Scientist: The target is a DinB family protein from Bacillales.

Target sequence: MLLRHLLATLAYRATQAFSNAPSNFPELVIGKDVRTPIEILRHMSRVLTYAHSLLEPKDDGDNYEFSSGTWEWEVDRFYGVLEKLDQVFIESKTGDITWQQLVQGPLADAITHVGQLTMLRRMADSPVTYENFIKADIQIGKIRYLL

Starting minibinder sequence: SAPLTPAQERIVRQALEMAQSVSEAIEELNAELAAVPDPNSEEARKLRRRLRRNVAFMRRMRAAFRRQFPEIARTPEGQEVLAELEPDTSGLNQ

Structure prediction before any mutation:
């Protein structure tokens, strides 16, 4: 239950970082050693795919971890991997990785990267609309959003 | 050999970062497995299962890198990525 709520929180907060982004946001370059927004999104999807692979190793291996697809494709991939993780959490699969490791590792990592996207929105002069997340209507099982 | 473009350099750097992360996990699992006194224990079986999952993931990353970036894969920098993505399966031979 806690893992699924955290997953829904991640999806919710990431959706806000995606919403109403200017068309040039995905390729925003701050410096050569700073990931662009689309590179951050790819990184989040790769880390979450790795986490999924530790829980469901027989899943299809055809997801492309290094693809340079469009922003819209990468957003769809991100939601897709979260949906796969949510299904694993519904099934209560007891891999050799604990819920604490999932929280402190890949889930926390993804949340920090959503924070990076939110900061980059400000740097692109398109800040995410403020929301008090304590009051947010975050629903377990609600992962994919229309942008 | 021709130098990589800045975009290709970013691809290589990000691939190496992920490869090193999984390689460190594999190295640690190999070491933990070697330290288990009874290789038929539940602890050893759990470690081998976890090691197999990491190895499978790394092999998928390696295949994906060659498929998605064949031009980069032929460069010395790309070969360094592929070498880092070669998993150490020594712990599975017990």
């Amino acid at each position: 239950m806690l893992l699924r709520h955290l997953l829904a929180t991640l999806a919710y907060r990431a959706t806000q970082a995606f919403s109403n982004a200017p068309s040039n946001f995905p390729e925003l370059v701050i410096g050569k050693d700073v990931r662009t927004p689309i590179e951050i999104l790819r990184h989040m999807s790769r880390v979450l795919t790795y986490a999924h692979s530790l829980l469901e190793p027989k899943d299809d291996g055809d997801n492309y971890e290094f693809s340079s697809g469009t922003w819209e494709w990468e957003v769809d991939r991100f939601y897709g991997v979260l949906e796969k993780l949510d299904q694993v959490f519904i099934e209560s699969k007891t891999g050799d990785i604990t819920w604490q490791q999932l929280v402190q590792g890949p889930l926390a990592d993804a949340i920090t990267h959503v924070g990076q996207l939110t900061m980059l929105r400000r740097m692109a002069d398109s800040p995410v609309t403020y929301e008090n997340f304590i009051k947010a209507d975050i629903q377990i099982g609600k992962i994919r959003y229309l942008l | 050999s021709a130098p990589l473009t800045p975009a290709q350099e970013r691809i290589v750097r990000q691939a190496l970062e992920m490869a090193q992360s999984v390689s460190e996990a594999i190295e640690e699992l190999n070491a933990e497995l070697a330290a288990v006194p009874d290789p038929n224990s539940e602890e050893a079986r759990k470690l081998r299962r976890r090691l197999r999952r990491n190895v499978a993931f790394m092999r998928r990353m390696r295949a994906a890198f060659r498929r998605q970036f064949p031009e980069i894969a032929r460069t010395p920098e790309g070969q360094e990525v592929l070498a880092e993505l070669e998993p150490d399966t020594s712990g599975l031979n017990q």

Colleague: Every structure and effect here is a computed prediction, with nothing measured in the lab.

Scientist: What does F57R, in the binder's second helix, do?

Colleague: It is predicted to destabilize the complex severely. The binder's Phe57 lies against the target's Thr49 and Tyr50, and with arginine there, the binder cannot be placed reliably. That patch probably suits a flat, nonpolar ring better than a flexible, charged chain.

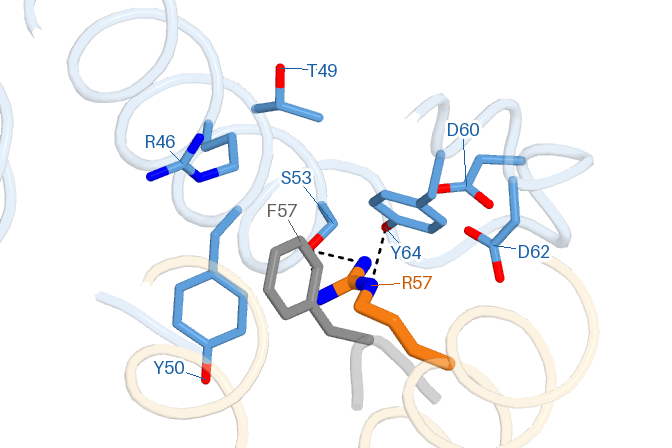
F57R near target Thr49, Tyr50 and Ser53, with the old side chain gray, the new one orange and target residues blue. In every panel, a dashed line is a polar contact in that particular model; the description keeps to bonds found in a majority of the models.

Scientist: How about R60Y in that helix, with F69W in the loop after it?

Colleague: Predicted affinity falls steeply, and no dependable binding arrangement emerges. The binder's Arg60 only grazes target Pro57, Asp59 and Gly61, while its Phe69 rests on target Phe66. Either new ring might crowd its surroundings, but their effects cannot be separated.

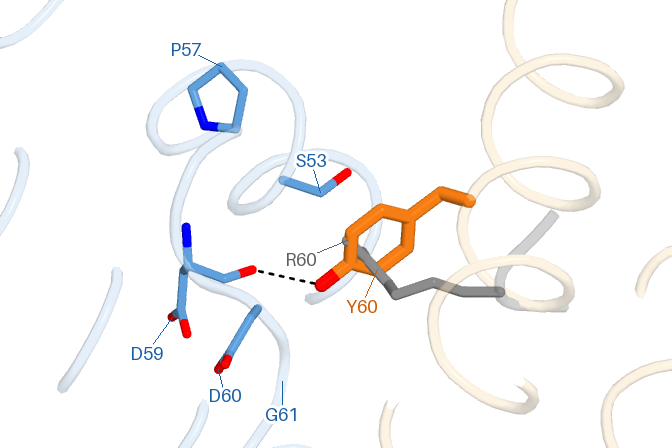
R60Y beside target Pro57, Asp59 and Gly61.

Scientist: And R49E together with F57R, both in the second helix?

Colleague: The pair is predicted to be very harmful, leaving the binder's position uncertain. Its Arg49 forms a salt bridge with target Asp96, which glutamate could repel. However, F57R does great damage alone, so this says little about position 49.

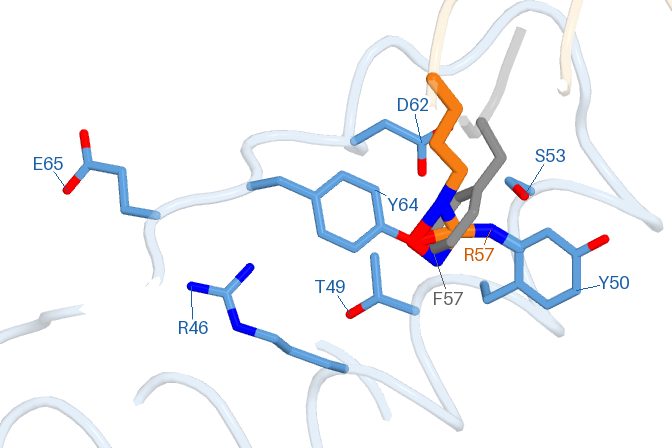
F57R in the paired variant, with target Thr49, Tyr50 and Tyr64.

Scientist: What happens with R53I, between those positions?

Colleague: Predicted affinity falls. The binder's Arg53 hydrogen-bonds to the backbone of target Leu54 and leans on that residue and Pro57. Isoleucine touches both, plus target Ser53, but its side chain cannot hydrogen-bond. Farther away, binder Gln14 loses its hydrogen bond to target Glu39, and binder Met18 and Val22 leave target Tyr50, so the cost may not be purely local.

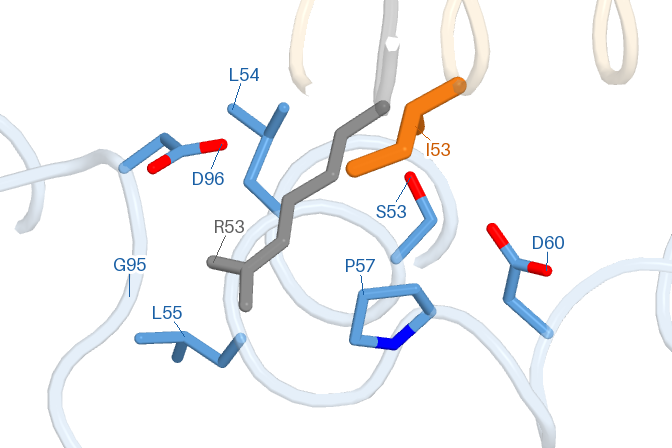
R53I among target Ser53, Leu54 and Pro57.

Scientist: What about N54Y, at the neighboring position?

Colleague: This replacement is predicted to destabilize the complex greatly. The binder's Asn54 sits against target Tyr50 and hydrogen-bonds to it. The variant has no trustworthy placement, perhaps because tyrosine is too large for a site that accommodates a small amide.

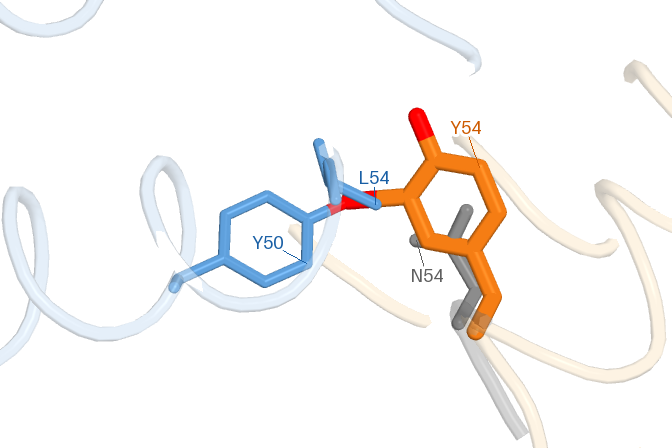
N54Y next to target Tyr50 and Leu54.

Scientist: How does F57D fare?

Colleague: Predicted affinity drops sharply, with no clear docking arrangement. Aspartate removes the ring that covers target Thr49 and Tyr50, and its charge is probably costly to shield from water. Neither a positive nor a negative side chain has substituted for phenylalanine.

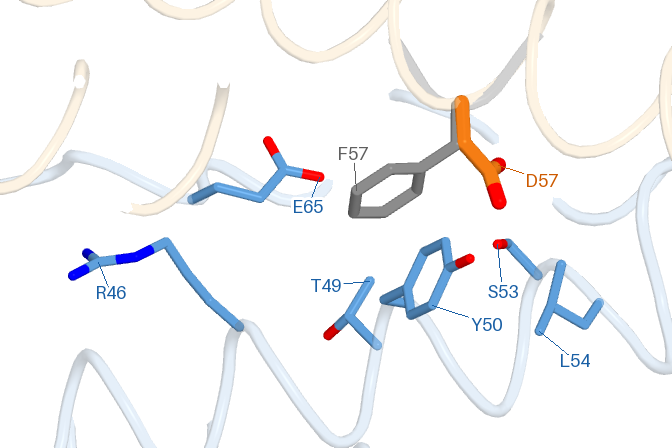
F57D overlaid on the incumbent's pose, with target Thr49, Tyr50 and Ser53.

Scientist: Suppose N54Y comes with R60L, farther along the helix?

Colleague: That combination is predicted to be very harmful, and the binding geometry is unresolved. It removes the amide that bonds to target Tyr50 and the arginine that brushes the target loop around Asp59. N54Y alone is already very damaging, so we learn only that leucine does not rescue it.

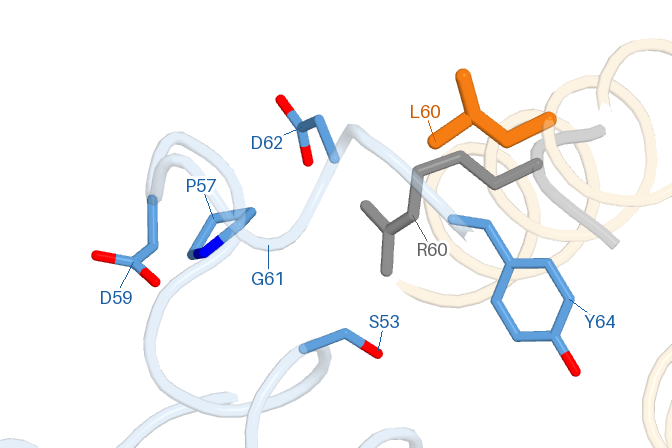
R60L near target Pro57, Asp59 and Gly61.

Scientist: What does R53Y do?

Colleague: It is predicted to destabilize the complex. Tyrosine settles against target Tyr50 and Ser53, giving up arginine's contacts with target Leu54 and Pro57. As with isoleucine, both the backbone hydrogen bond and the bond from binder Gln14 to target Glu39 disappear, suggesting that new packing does not repay those losses.

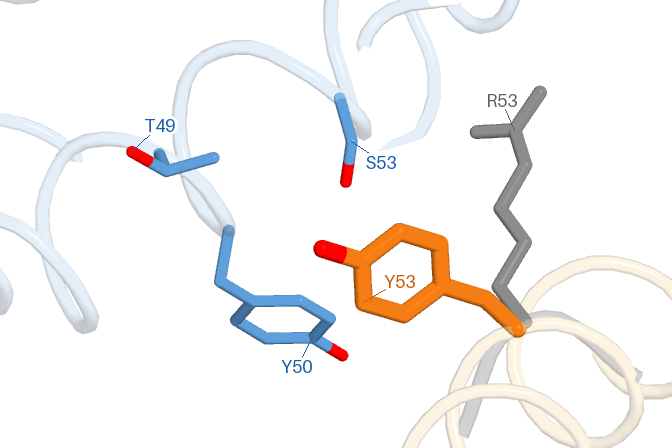
R53Y with target Thr49, Tyr50 and Ser53, the old binder overlaid on the new pose.

Scientist: And F57W, which exchanges one aromatic for another?

Colleague: Predicted affinity falls, though less than with the charged replacements. Tryptophan stays on target Thr49 and Tyr50 and reaches Tyr64. However, binder Arg53 no longer rests against target Leu54, nor binder Met61 against target Phe66. The larger ring seems to disturb its neighbors.

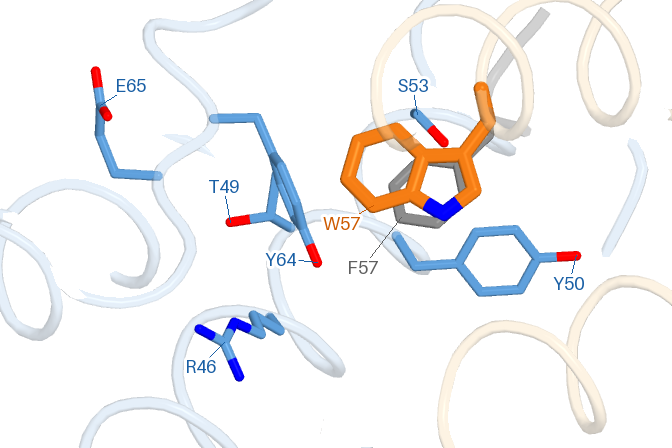
F57W against target Thr49, Tyr50 and Tyr64.

Scientist: What about A64L, later in the second helix?

Colleague: It is predicted to be very harmful. The binder's Ala64 tucks its methyl group against target Phe66. Leucine may not fit there, although the variant gives no reliable complex in which to check.

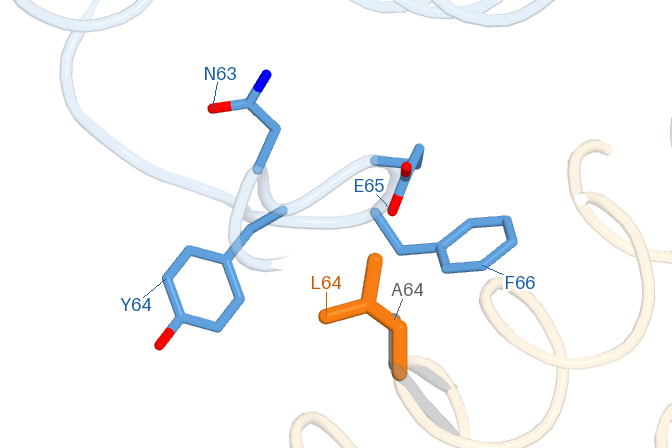
A64L overlaid on the incumbent's pose, near target Tyr64 and Phe66.

Scientist: And Q68V, at that helix's end?

Colleague: Predicted affinity falls a long way, and the binder finds no convincing position. Its Gln68 lies along target Phe66 and Ser67 and hydrogen-bonds to their backbone. Valine's side chain cannot make those bonds and is less suited to helices, either of which could matter. The starting design remains the incumbent.

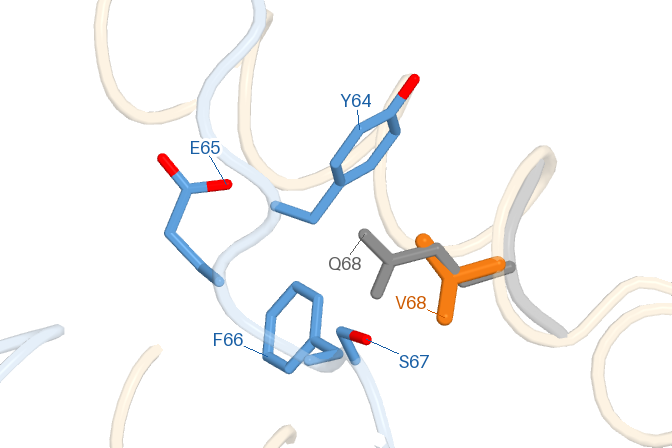
Q68V overlaid on the incumbent's pose, beside target Phe66 and Ser67.

Scientist: What does M18D do in the binder's first helix?

Colleague: It is predicted to stabilize the complex greatly, and this variant becomes the incumbent. Methionine touches target Tyr50, whereas aspartate lies against target Arg46 and forms a salt bridge with it. That charge pairing probably drives the gain. Binder Met61 and Arg67 also pick up contacts with target Tyr64, though binder Gln68 loses its packing against target Phe66.

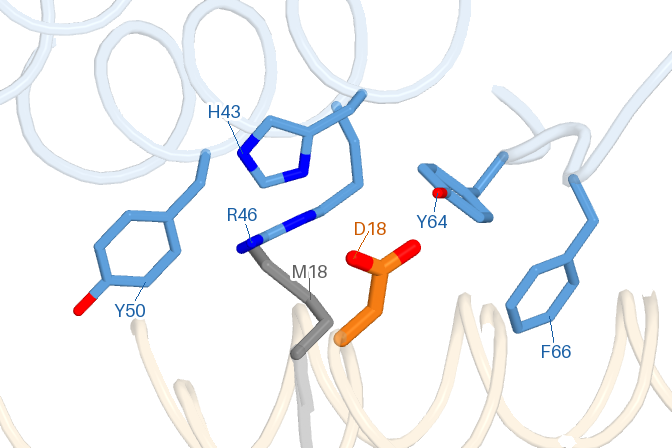
M18D among target Arg46, Tyr50 and Tyr64.

Scientist: With that carried forward, what about R50Q in the second helix and F69Y in the loop?

Colleague: Together they are predicted to be helpful, and both join the incumbent. Binder Arg50 touches target Asp96 and bonds to its backbone, while glutamine hardly reaches it. That aspartate gains contact with binder Lys46 but loses a salt bridge to binder Arg53. The new tyrosine rests on target Phe66, as phenylalanine does. These contacts do not explain the gain, and neither replacement can be credited alone.

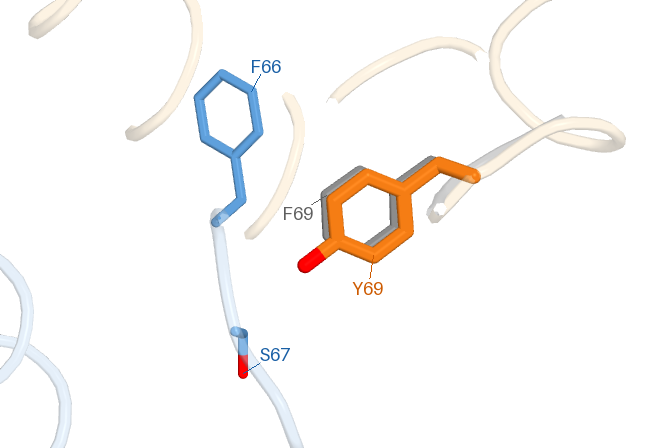
F69Y beside target Phe66 and Ser67.

Scientist: How does R10Y, in the first helix, compare?

Colleague: Predicted affinity falls sharply. The binder's Arg10 forms a salt bridge with target Glu39 and a hydrogen bond to the backbone of target Val34. Tyrosine still touches Glu39 and bonds to target Arg42, but apparently cannot make up for the missing charge. Binder Gln14 also loses its hold on target Glu39.

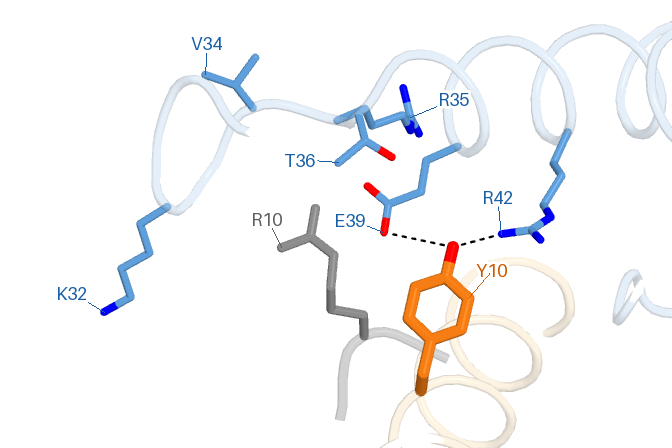
R10Y near target Val34, Glu39 and Arg42.

Scientist: What happens with F57T?

Colleague: It is predicted to destabilize the complex severely. The incumbent's ring covers target Thr49, Tyr50 and Ser53, while threonine makes no consistent contact. The binder shifts, and its distant Arg10 and Gln14 lose their bonds to target Glu39. This suggests that the ring helps position the whole binder.

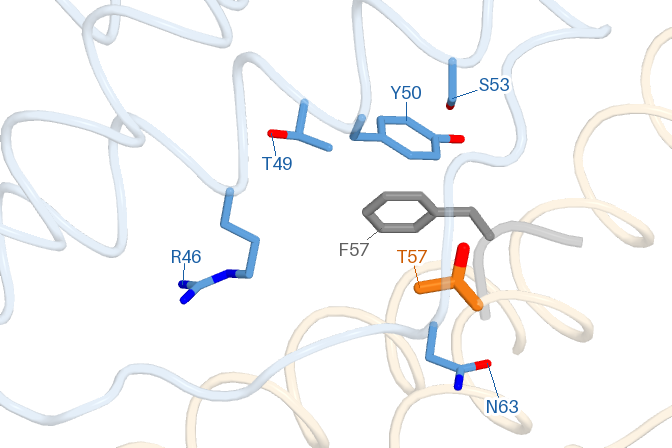
F57T with target Thr49, Tyr50 and Ser53.

Scientist: And D18L, back in the first helix?

Colleague: That is predicted to be harmful, so aspartate stays. Leucine still lies against target Arg46 but cannot form the salt bridge. With other contacts unchanged, the comparison points to the value of the negative charge itself.

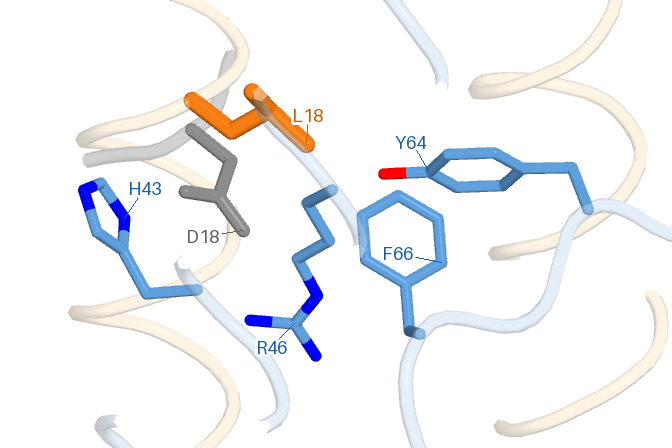
D18L near target His43, Arg46 and Tyr64.

Scientist: What does Q14E do, one helical turn away?

Colleague: Predicted affinity rises, making this variant the incumbent. Glutamine hydrogen-bonds to target Glu39, whereas glutamate forms salt bridges with target Arg35 and Arg46. Binder Asp18 gains a hydrogen bond to target Tyr64, while binder Met61 leaves target Phe66. An acid of nearly the same shape seems a better match for those arginines.

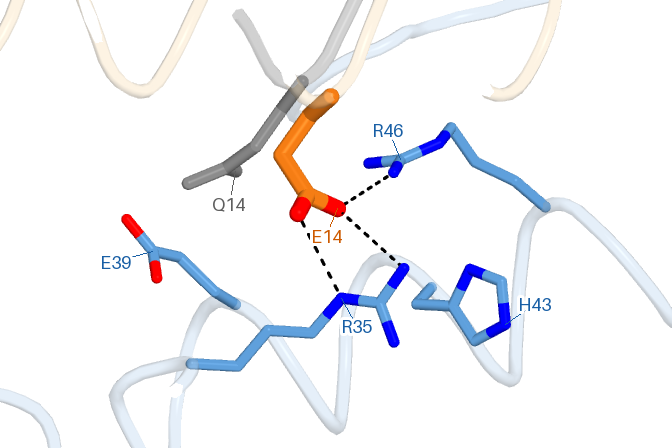
Q14E among target Arg35, Glu39 and Arg46.

Scientist: Which design is best overall?

Colleague: The one carrying Q14E, M18D, R50Q and F69Y. It ranks far above the start, and its interface is predicted with confidence.

Its sequence: SAPLTPAQERIVREALEDAQSVSEAIEELNAELAAVPDPNSEEARKLRRQLRRNVAFMRRMRAAFRRQYPEIARTPEGQEVLAELEPDTSGLNQ

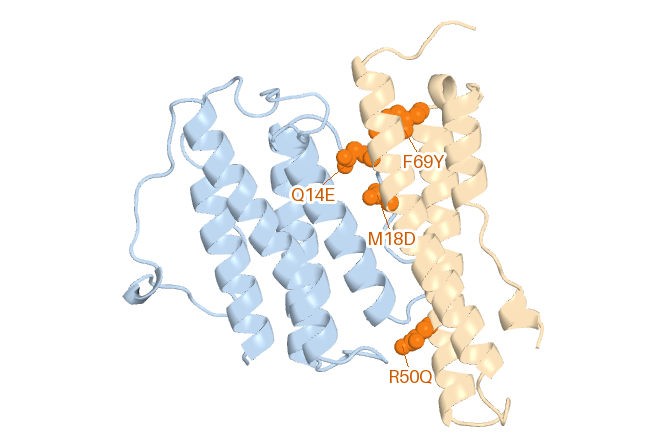
The whole final complex, with the target pale blue, the binder pale orange and side chains that differ from the start as orange spheres.

Scientist: So what does this target want from a binder?

Colleague: On the binder's first helix, the predictions favor complementary charges: acids at 14, 17 and 18 facing target Arg35 and Arg46, and arginine at 10 facing target Glu39.

On the second helix, they favor phenylalanine at 57 over target Thr49 and Tyr50, supported by hydrogen-bonding side chains: arginine at 53 for the backbone of target Leu54, asparagine at 54 for target Tyr50, and glutamine at 68 for the backbone of target Phe66 and Ser67. Around target Phe66, the best design keeps a small alanine at binder position 64 and has tyrosine at 69, though that tyrosine is never assessed alone.

The predictions argue against charged, small or oversized side chains at binder position 57, extra bulk at 54 or 64, and trading the polar bonds at 10, 18, 53 or 68 for nonpolar or aromatic packing.